Changes to a minibinder against a Bacteroidota response regulatory domain

A tyrosine on one of the target's helices sits in the middle of the site, with acidic side chains on one flank and mostly hydrophobic ones on the other. The target is a response regulatory domain-containing protein from Bacteroidota, and the binder is a helical minibinder of 68 residues. All structures and outcomes here are computed, and none has been checked by experiment.

Target sequence: MKEIKILIVENEVGYIETAFEYMNDLYYDNRLDFKIIAKSQDLPSNQNLENYDIIFLDISLAKSSELDGIGILRKINSDNILIKKLVILTGNHNIQEKLKENGLGVYPIVTKPIDFNDLLKVIG

Starting binder: SAYRKARRIKRTIARAAKRIGIDPQLIFDFEVENPPEPDPDIDEVIEELERFLEENGMFELARYAESL

Folding the sequences together gives this model.
Amino acid sequence: MKEIKILIVENEVGYIETAFEYMNDLYYDNRLDFKIIAKSQDLPSNQNLENYDIIFLDISLAKSSELDGIGILRKINSDNILIKKLVILTGNHNIQEKLKENGLGVYPIVTKPIDFNDLLKVIG
Amino acid sequence: SAYRKARRIKRTIARAAKRIGIDPQLIFDFEVENPPEPDPDIDEVIEELERFLEENGMFELARYAESL
């Protein structure tokens, strides 16, 4: 059975882990192979980033993270990293406007608090 | 571990909810609001879950939880 390789960049590790464990169990027959990192300095190499099927990126990361989510997006663009699918996690309903102001593209968005239907839509 | 078992019990109830047309997200929301202790007492976990289910009118799921 083919696994779906997911990277999740999210400071609220317990919360997001619980959400993805439920998704895995309820909807994906444990086919989700997900990894959670809380800080930009824990990002894998550019080459390894390209191997994920989906990257979930929380825009608001902890102060101890060298880059926030906007900074990570800028790095991905400037380094020409080819991400198969990038989905933004946010509690901020105005995030598309903020992305536009920073010269960044349009991305699928999952708003917090997480709704299983929103995750189903973006994972497939 | 008891921690992993406590979490599996809640997901078992979530699966049952899904099968009978009850939104399994209600169980996820309960776990987020009531995260398990690192070394939980399984009987207490089941009692708390059963109480939550009963308080929200999910009597069949509460009965199922008691059987676990």

The tyrosine is the target's Tyr22. From the binder's first helix, Arg7, Arg11 and Arg15 form salt bridges with the target's Glu21 and Asp25, while Ala14 rests against Tyr22 and Leu26, and Lys18 against Leu26 and Tyr27. From the second helix, Phe28 nestles among the target's Thr18, Ala19, Tyr22 and Phe116, Glu31 hydrogen bonds to Tyr22, and Val32 meets Tyr15. The binder's Gln25 hydrogen bonds to the target backbone at Ile114 and Phe116.

Introducing K10F into the starting binder raises its predicted affinity for the target. Position 10 lies in the first helix, and both the lysine and the phenylalanine only graze the target's Tyr22. Salt bridges appear nearby, from the binder's Arg4 to Glu21 and from its Arg7 to Glu17, so the ring may act indirectly, by settling the helix against the target's acidic flank. This mutant becomes the best design so far.

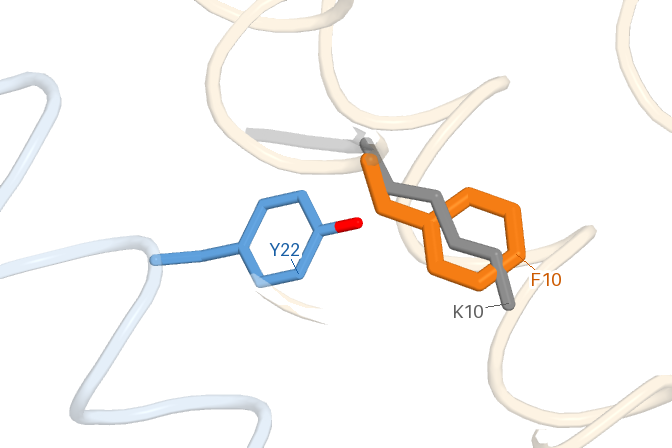
K10F beside the target's Tyr22, with the old side chain in gray, the new one in orange and target residues in blue. Here and below, any dashes link polar atoms that lie close in one sampled model; only those that persist from model to model count as bonds in the text.

Next comes R7K/F28H, probably a looser binder than the best design so far. Lys7 keeps the arginine's links to the target's Thr18 and Glu21 but not the one to Glu17. His28 still meets Thr18, Tyr22 and Phe116, but gives up the contacts Phe28 makes with Tyr15 and Ala19, and the binder's Gln25 leaves Asp115. A smaller, more polar ring plausibly suits this hydrophobic patch less well, though either change could be responsible. Neither is kept.

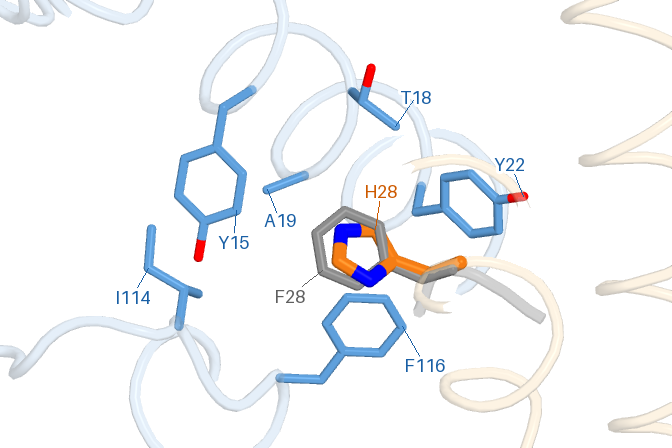
F28H among the target's Tyr15, Thr18, Ala19, Tyr22, Ile114 and Phe116.

The binder bearing F10Y is expected to stick to the target about as well as the best design so far. Tyrosine brushes the target's Tyr22 just as phenylalanine does, and the salt bridge from the binder's Arg4 to Glu21 disappears at no evident cost. The added hydroxyl seems to offer nothing at this edge of the interface, and Phe10 stays.

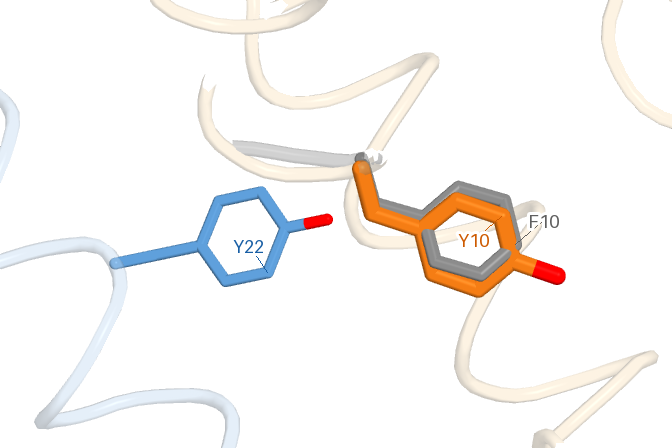
F10Y next to the target's Tyr22.

Judged against the best design so far, F28D confers greatly diminished predicted binding. The mutant cannot be placed reliably on the target, so its contacts are unknown. The change replaces a ring surrounded by the target's Tyr15, Thr18, Ala19, Tyr22 and Phe116 with a short carboxylate, which would probably leave a gap and be costly to strip of water. Phe28 is retained.

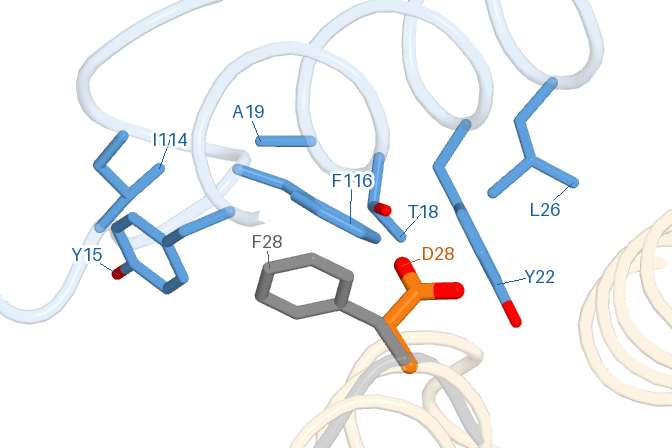
F28D laid onto the earlier design's pose, with the target's Tyr15, Thr18, Ala19, Tyr22, Leu26 and Phe116.

The sequence containing F10T is modelled to bind the target more loosely. Threonine, like the ring it replaces, has only a glancing contact with the target's Tyr22. Elsewhere the binder's Arg4 loses its salt bridge to Glu21, Arg11 no longer lies against Asp25, and Gln25 leaves Asp115. With both aromatic residues faring better than lysine or threonine, a broad ring may help position this helix, although its direct contact shows little of that. The change is dropped.

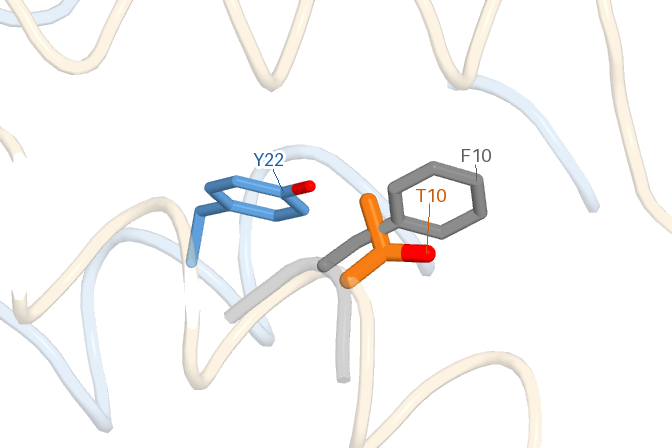
F10T next to the target's Tyr22.

Introducing R19K raises the binder's predicted affinity. Neither arginine nor lysine at this first-helix position keeps a lasting contact with the target, and the positive charge is the same, so the contacts do not explain the gain. The mutant, carrying K10F/R19K, is now the best design so far.

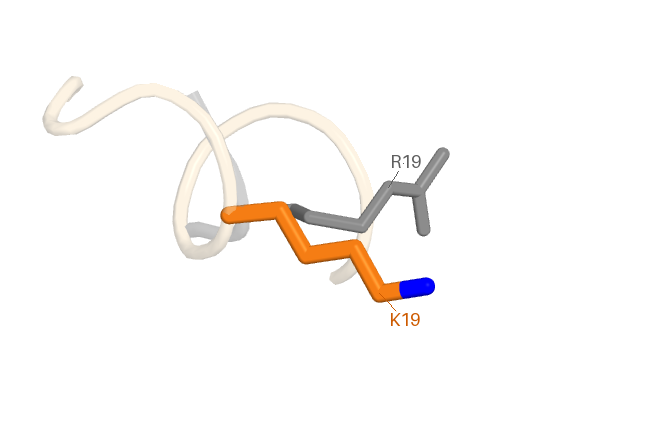
R19K, with no target residue close enough to be drawn.

With R11F/F28V, binding is probably far looser than in the best design so far, and no dependable pose emerges. The binder's Arg11 normally bridges the target's Glu21 and Asp25 while lying along Tyr22, and phenylalanine has no charge to offer those acids. Valine at 28 is hydrophobic, but has much less reach than the ring it replaces. Either loss could matter, and both changes are discarded.

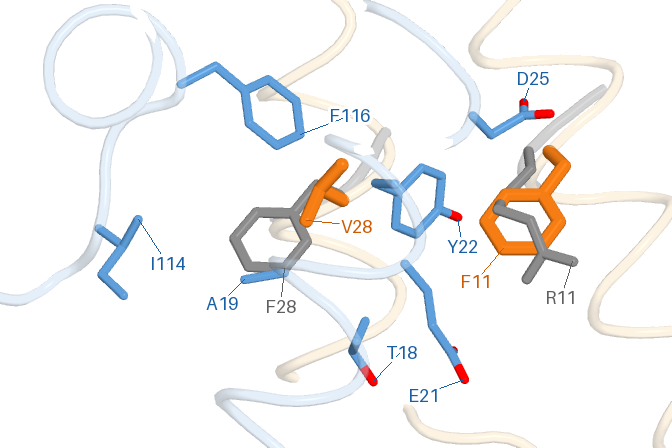
R11F/F28V with the target's Thr18, Ala19, Glu21, Tyr22, Asp25, Ile114 and Phe116.

The binder bearing R11D/V32I is predicted to stick far worse than the best design so far. The pose shifts, and neither new residue stays in touch with the target, whereas Arg11 pairs with its Glu21 and Asp25 and Val32 meets its Tyr15. The binder's Arg7 also loses its hydrogen bond to Thr18, Arg15 leaves Leu26, and Gln25 leaves Asp115. Repulsion between Asp11 and the target's acids is a likely cause, but the isoleucine's share is unknown. The pair is set aside.

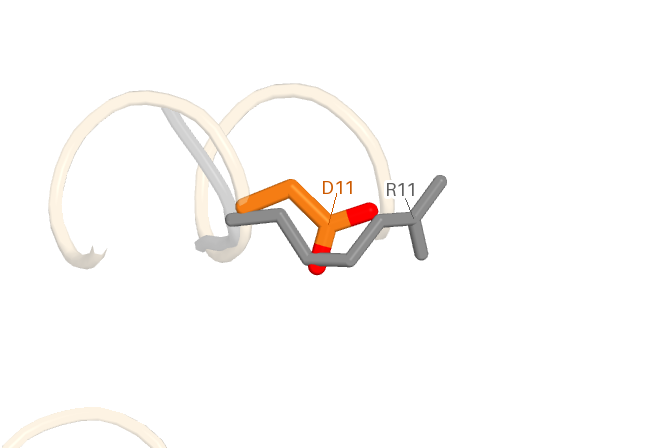
R11D with the old binder laid onto the new pose and no target residue near enough to be drawn.

Compared with the best design so far, E31Y diminishes computed binding. The binder's Glu31, in the second helix, hydrogen bonds to the target's Tyr22. Tyr31 lies against Thr18 instead and makes no such bond, which suggests that nonpolar contact here does not make up for a polar link to the central tyrosine. Glu31 stays.

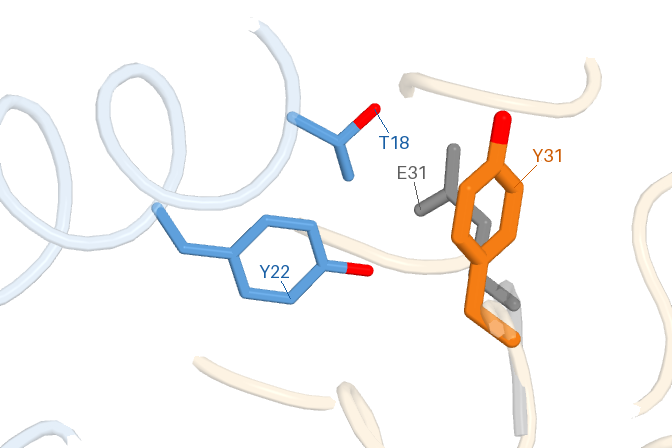
E31Y with the target's Thr18 and Tyr22.

The sequence containing R7W/E31D is expected to bind far more loosely, and its position on the target is uncertain. Tryptophan cannot reproduce the salt bridge from the binder's Arg7 to the target's Glu21, and may also disturb the hydrogen bond to Thr18. Aspartate keeps the charge of Glu31 but has less reach toward Tyr22. This mutant cannot separate the two effects, and it is not carried forward.

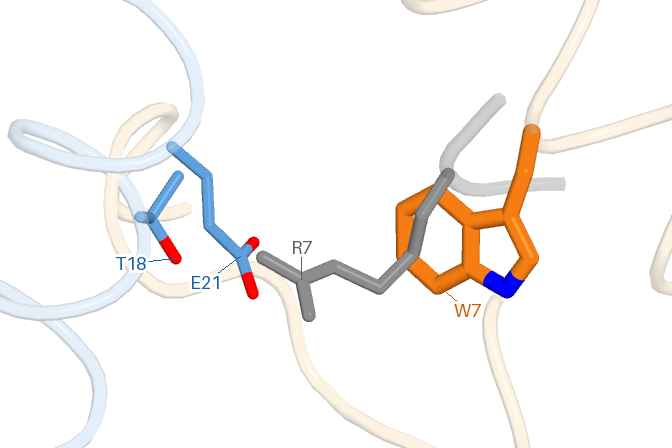
R7W laid onto the earlier design's pose, with the target's Thr18 and Glu21.

Introducing R7H/F28W sharply lowers predicted affinity. His7 only skims the target's Thr18, losing the arginine's hydrogen bond there and its salt bridge to Glu21. Trp28 keeps all the neighbors of Phe28, reaches Ile114 as well, and hydrogen bonds to Thr18, so a richer set of contacts at one position does not guarantee a better design. The lost charge pair may outweigh it, or the larger ring may crowd the patch. Neither change is kept.

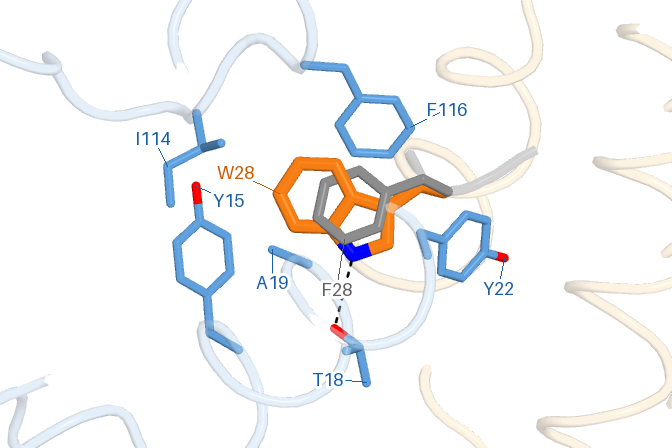
F28W among the target's Tyr15, Thr18, Ala19, Tyr22, Ile114 and Phe116.

The R7Y/A14M mutant is probably much looser than the best design so far. Tyr7 lies across the target's Thr18, Glu21 and Tyr22 without the arginine's polar bonds. Met14 keeps the alanine's contacts with Tyr22 and Leu26 and extends to Phe116. The binder's Glu31 settles closer against Tyr22, but Arg11 loses its salt bridge to Asp25, and Arg15 no longer rests on Asp25 or Leu26. The added bulk may push the first helix out of place, though the two changes cannot be told apart. Both are dropped.

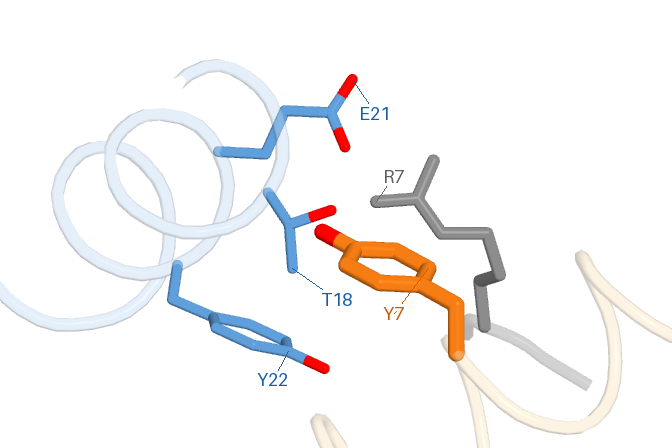
R7Y with the target's Thr18, Glu21 and Tyr22.

The binder bearing F28L/E31I is expected to stick much worse than the best design so far, with no trustworthy placement on the target. Leucine lacks the flat face that Phe28 presents to the target's aromatic residues, and isoleucine cannot make the hydrogen bond from Glu31 to Tyr22. Hydrophobicity alone seems insufficient for this pair of second-helix positions, and the original residues remain.

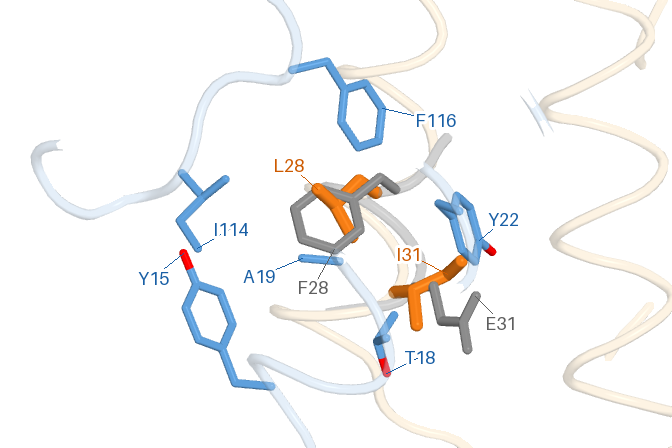
F28L/E31I with the target's Tyr15, Thr18, Ala19, Tyr22, Ile114 and Phe116.

Judged against the best design so far, E31D on its own greatly diminishes predicted binding. Again no reliable pose is found. Aspartate is just one methylene shorter than glutamate, so it may fall short of the target's Tyr22, and it is also less favorable in a helix. This change could by itself account for the R7W/E31D result, which therefore says little about tryptophan at 7. It is not kept.

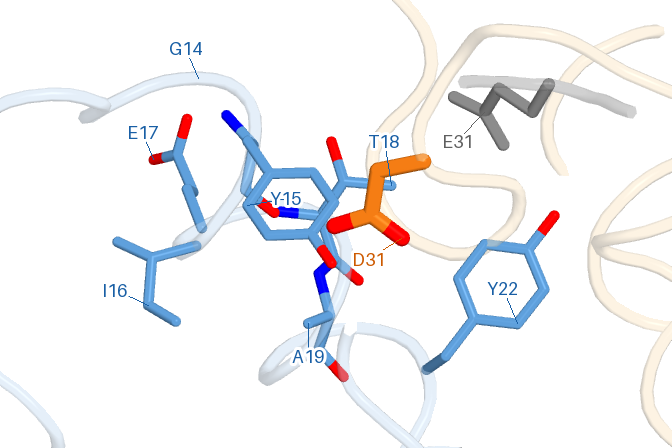
E31D laid onto the earlier design's pose, with the target's Gly14 through Ala19 and Tyr22.

The sequence containing I27W is modelled to bind far more loosely. The binder's Ile27, in the second helix, has only slight contact with the target's Tyr22, while Trp27 presses against it and adds a hydrogen bond involving the backbone. Meanwhile the binder's Arg15 stops resting against Asp25. The contacts do not readily explain so large a drop, although the indole may be too bulky for this spot. Ile27 stays.

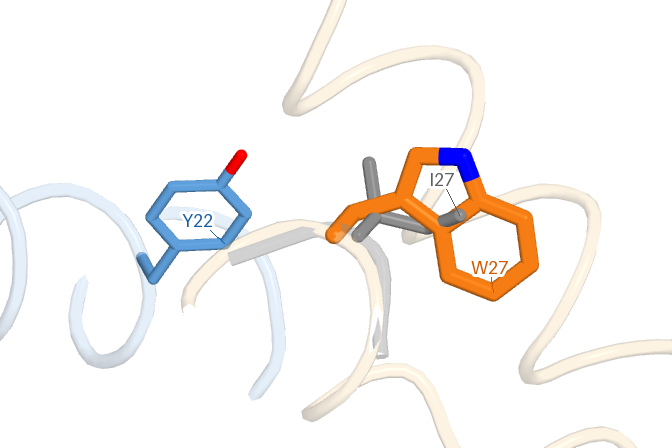
I27W beside the target's Tyr22.

Introducing R7K/E31H raises predicted affinity above that of the best design so far. Lys7 keeps the salt bridge to the target's Glu21 and gives up the hydrogen bond to Thr18. His31 preserves the glutamate's hydrogen bond to Tyr22 and also lays its ring against Thr18 and Tyr22. The binder's Val32 gains contact with Thr18, while Ala14 leaves Leu26 and Gln25 leaves Asp115. Histidine may combine the separate advantages of glutamate and tyrosine at 31, but neither change is tested alone, so the credit goes to the pair. Both are carried forward in the new best design so far.

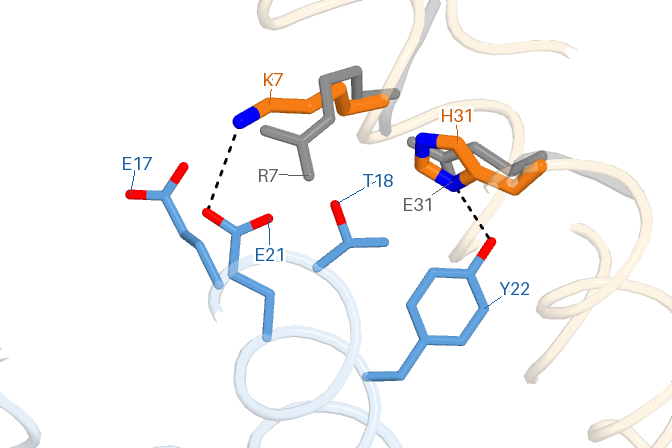
R7K/E31H with the target's Glu17, Thr18, Glu21 and Tyr22.

With A14L, binding is probably far looser than in the best design so far. The binder's Ala14 sits against the target's Tyr22, and leucine adds contact with Leu26, while Gln25 regains Asp115. However, the binder's Arg11, a helical turn away, loses its salt bridges to both Glu21 and Asp25. This echoes the mutant with Met14, and suggests that a large side chain here keeps the first helix from seating against the acids. Ala14 is retained.

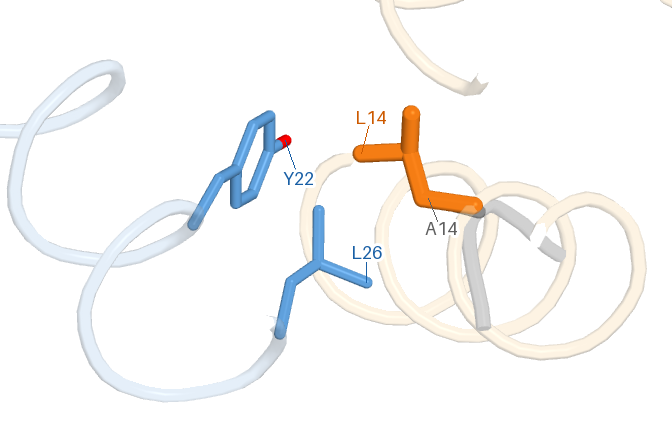
A14L with the target's Tyr22 and Leu26.

The binder bearing E50A is predicted to stick about as well as the best design so far. Position 50 lies in the third helix, where neither residue makes a persistent contact with the target. The binder's Pro24 picks up a contact with Phe116, to no apparent benefit, and the change is not adopted.

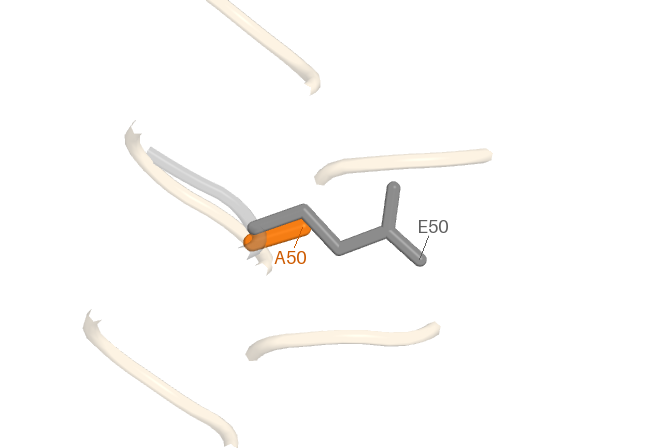
E50A, with no target residue close enough to be drawn.

The best design overall carries R7K/K10F/R19K/E31H. It is predicted to bind far better than the starting binder, and its interface is modelled with confidence.

Final binder: SAYRKAKRIFRTIARAAKKIGIDPQLIFDFHVENPPEPDPDIDEVIEELERFLEENGMFELARYAESL

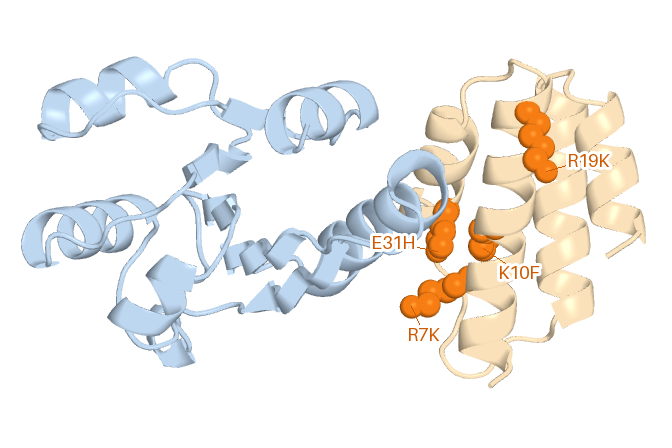
The whole final complex, with the target in pale blue, the binder in pale orange and the side chains that differ from the start as orange spheres.

The predictions favor a binder that surrounds the target's Tyr22 and meets each flank with matching chemistry. Toward Glu21 and Asp25, the first helix presents long, positively charged side chains: lysine or arginine at 7, and arginine at 11 and 15. Position 14 does best as a small alanine, and position 10 as an aromatic residue. Lysine is preferred to arginine at 19, for no visible reason. On the second helix, phenylalanine is the favored residue at 28, among the target's Tyr15, Thr18, Ala19, Tyr22 and Phe116. Position 31 calls for a side chain that can hydrogen bond to Tyr22, either glutamate or, better in combination with Lys7, histidine. The binder's Lys18, Pro24, Gln25 and Val32 complete the rim, though none is varied alone.

The predictions argue against aspartate at 28 or 31, tyrosine at 31, threonine at 10, and added bulk at 14 or 27. They also disfavor every mutant that removes the positive charge at 7 or 11, although each of those carries a second change. In these models, extra contact with the target is a poor trade when it costs the salt bridges or the hydrogen bond to Tyr22.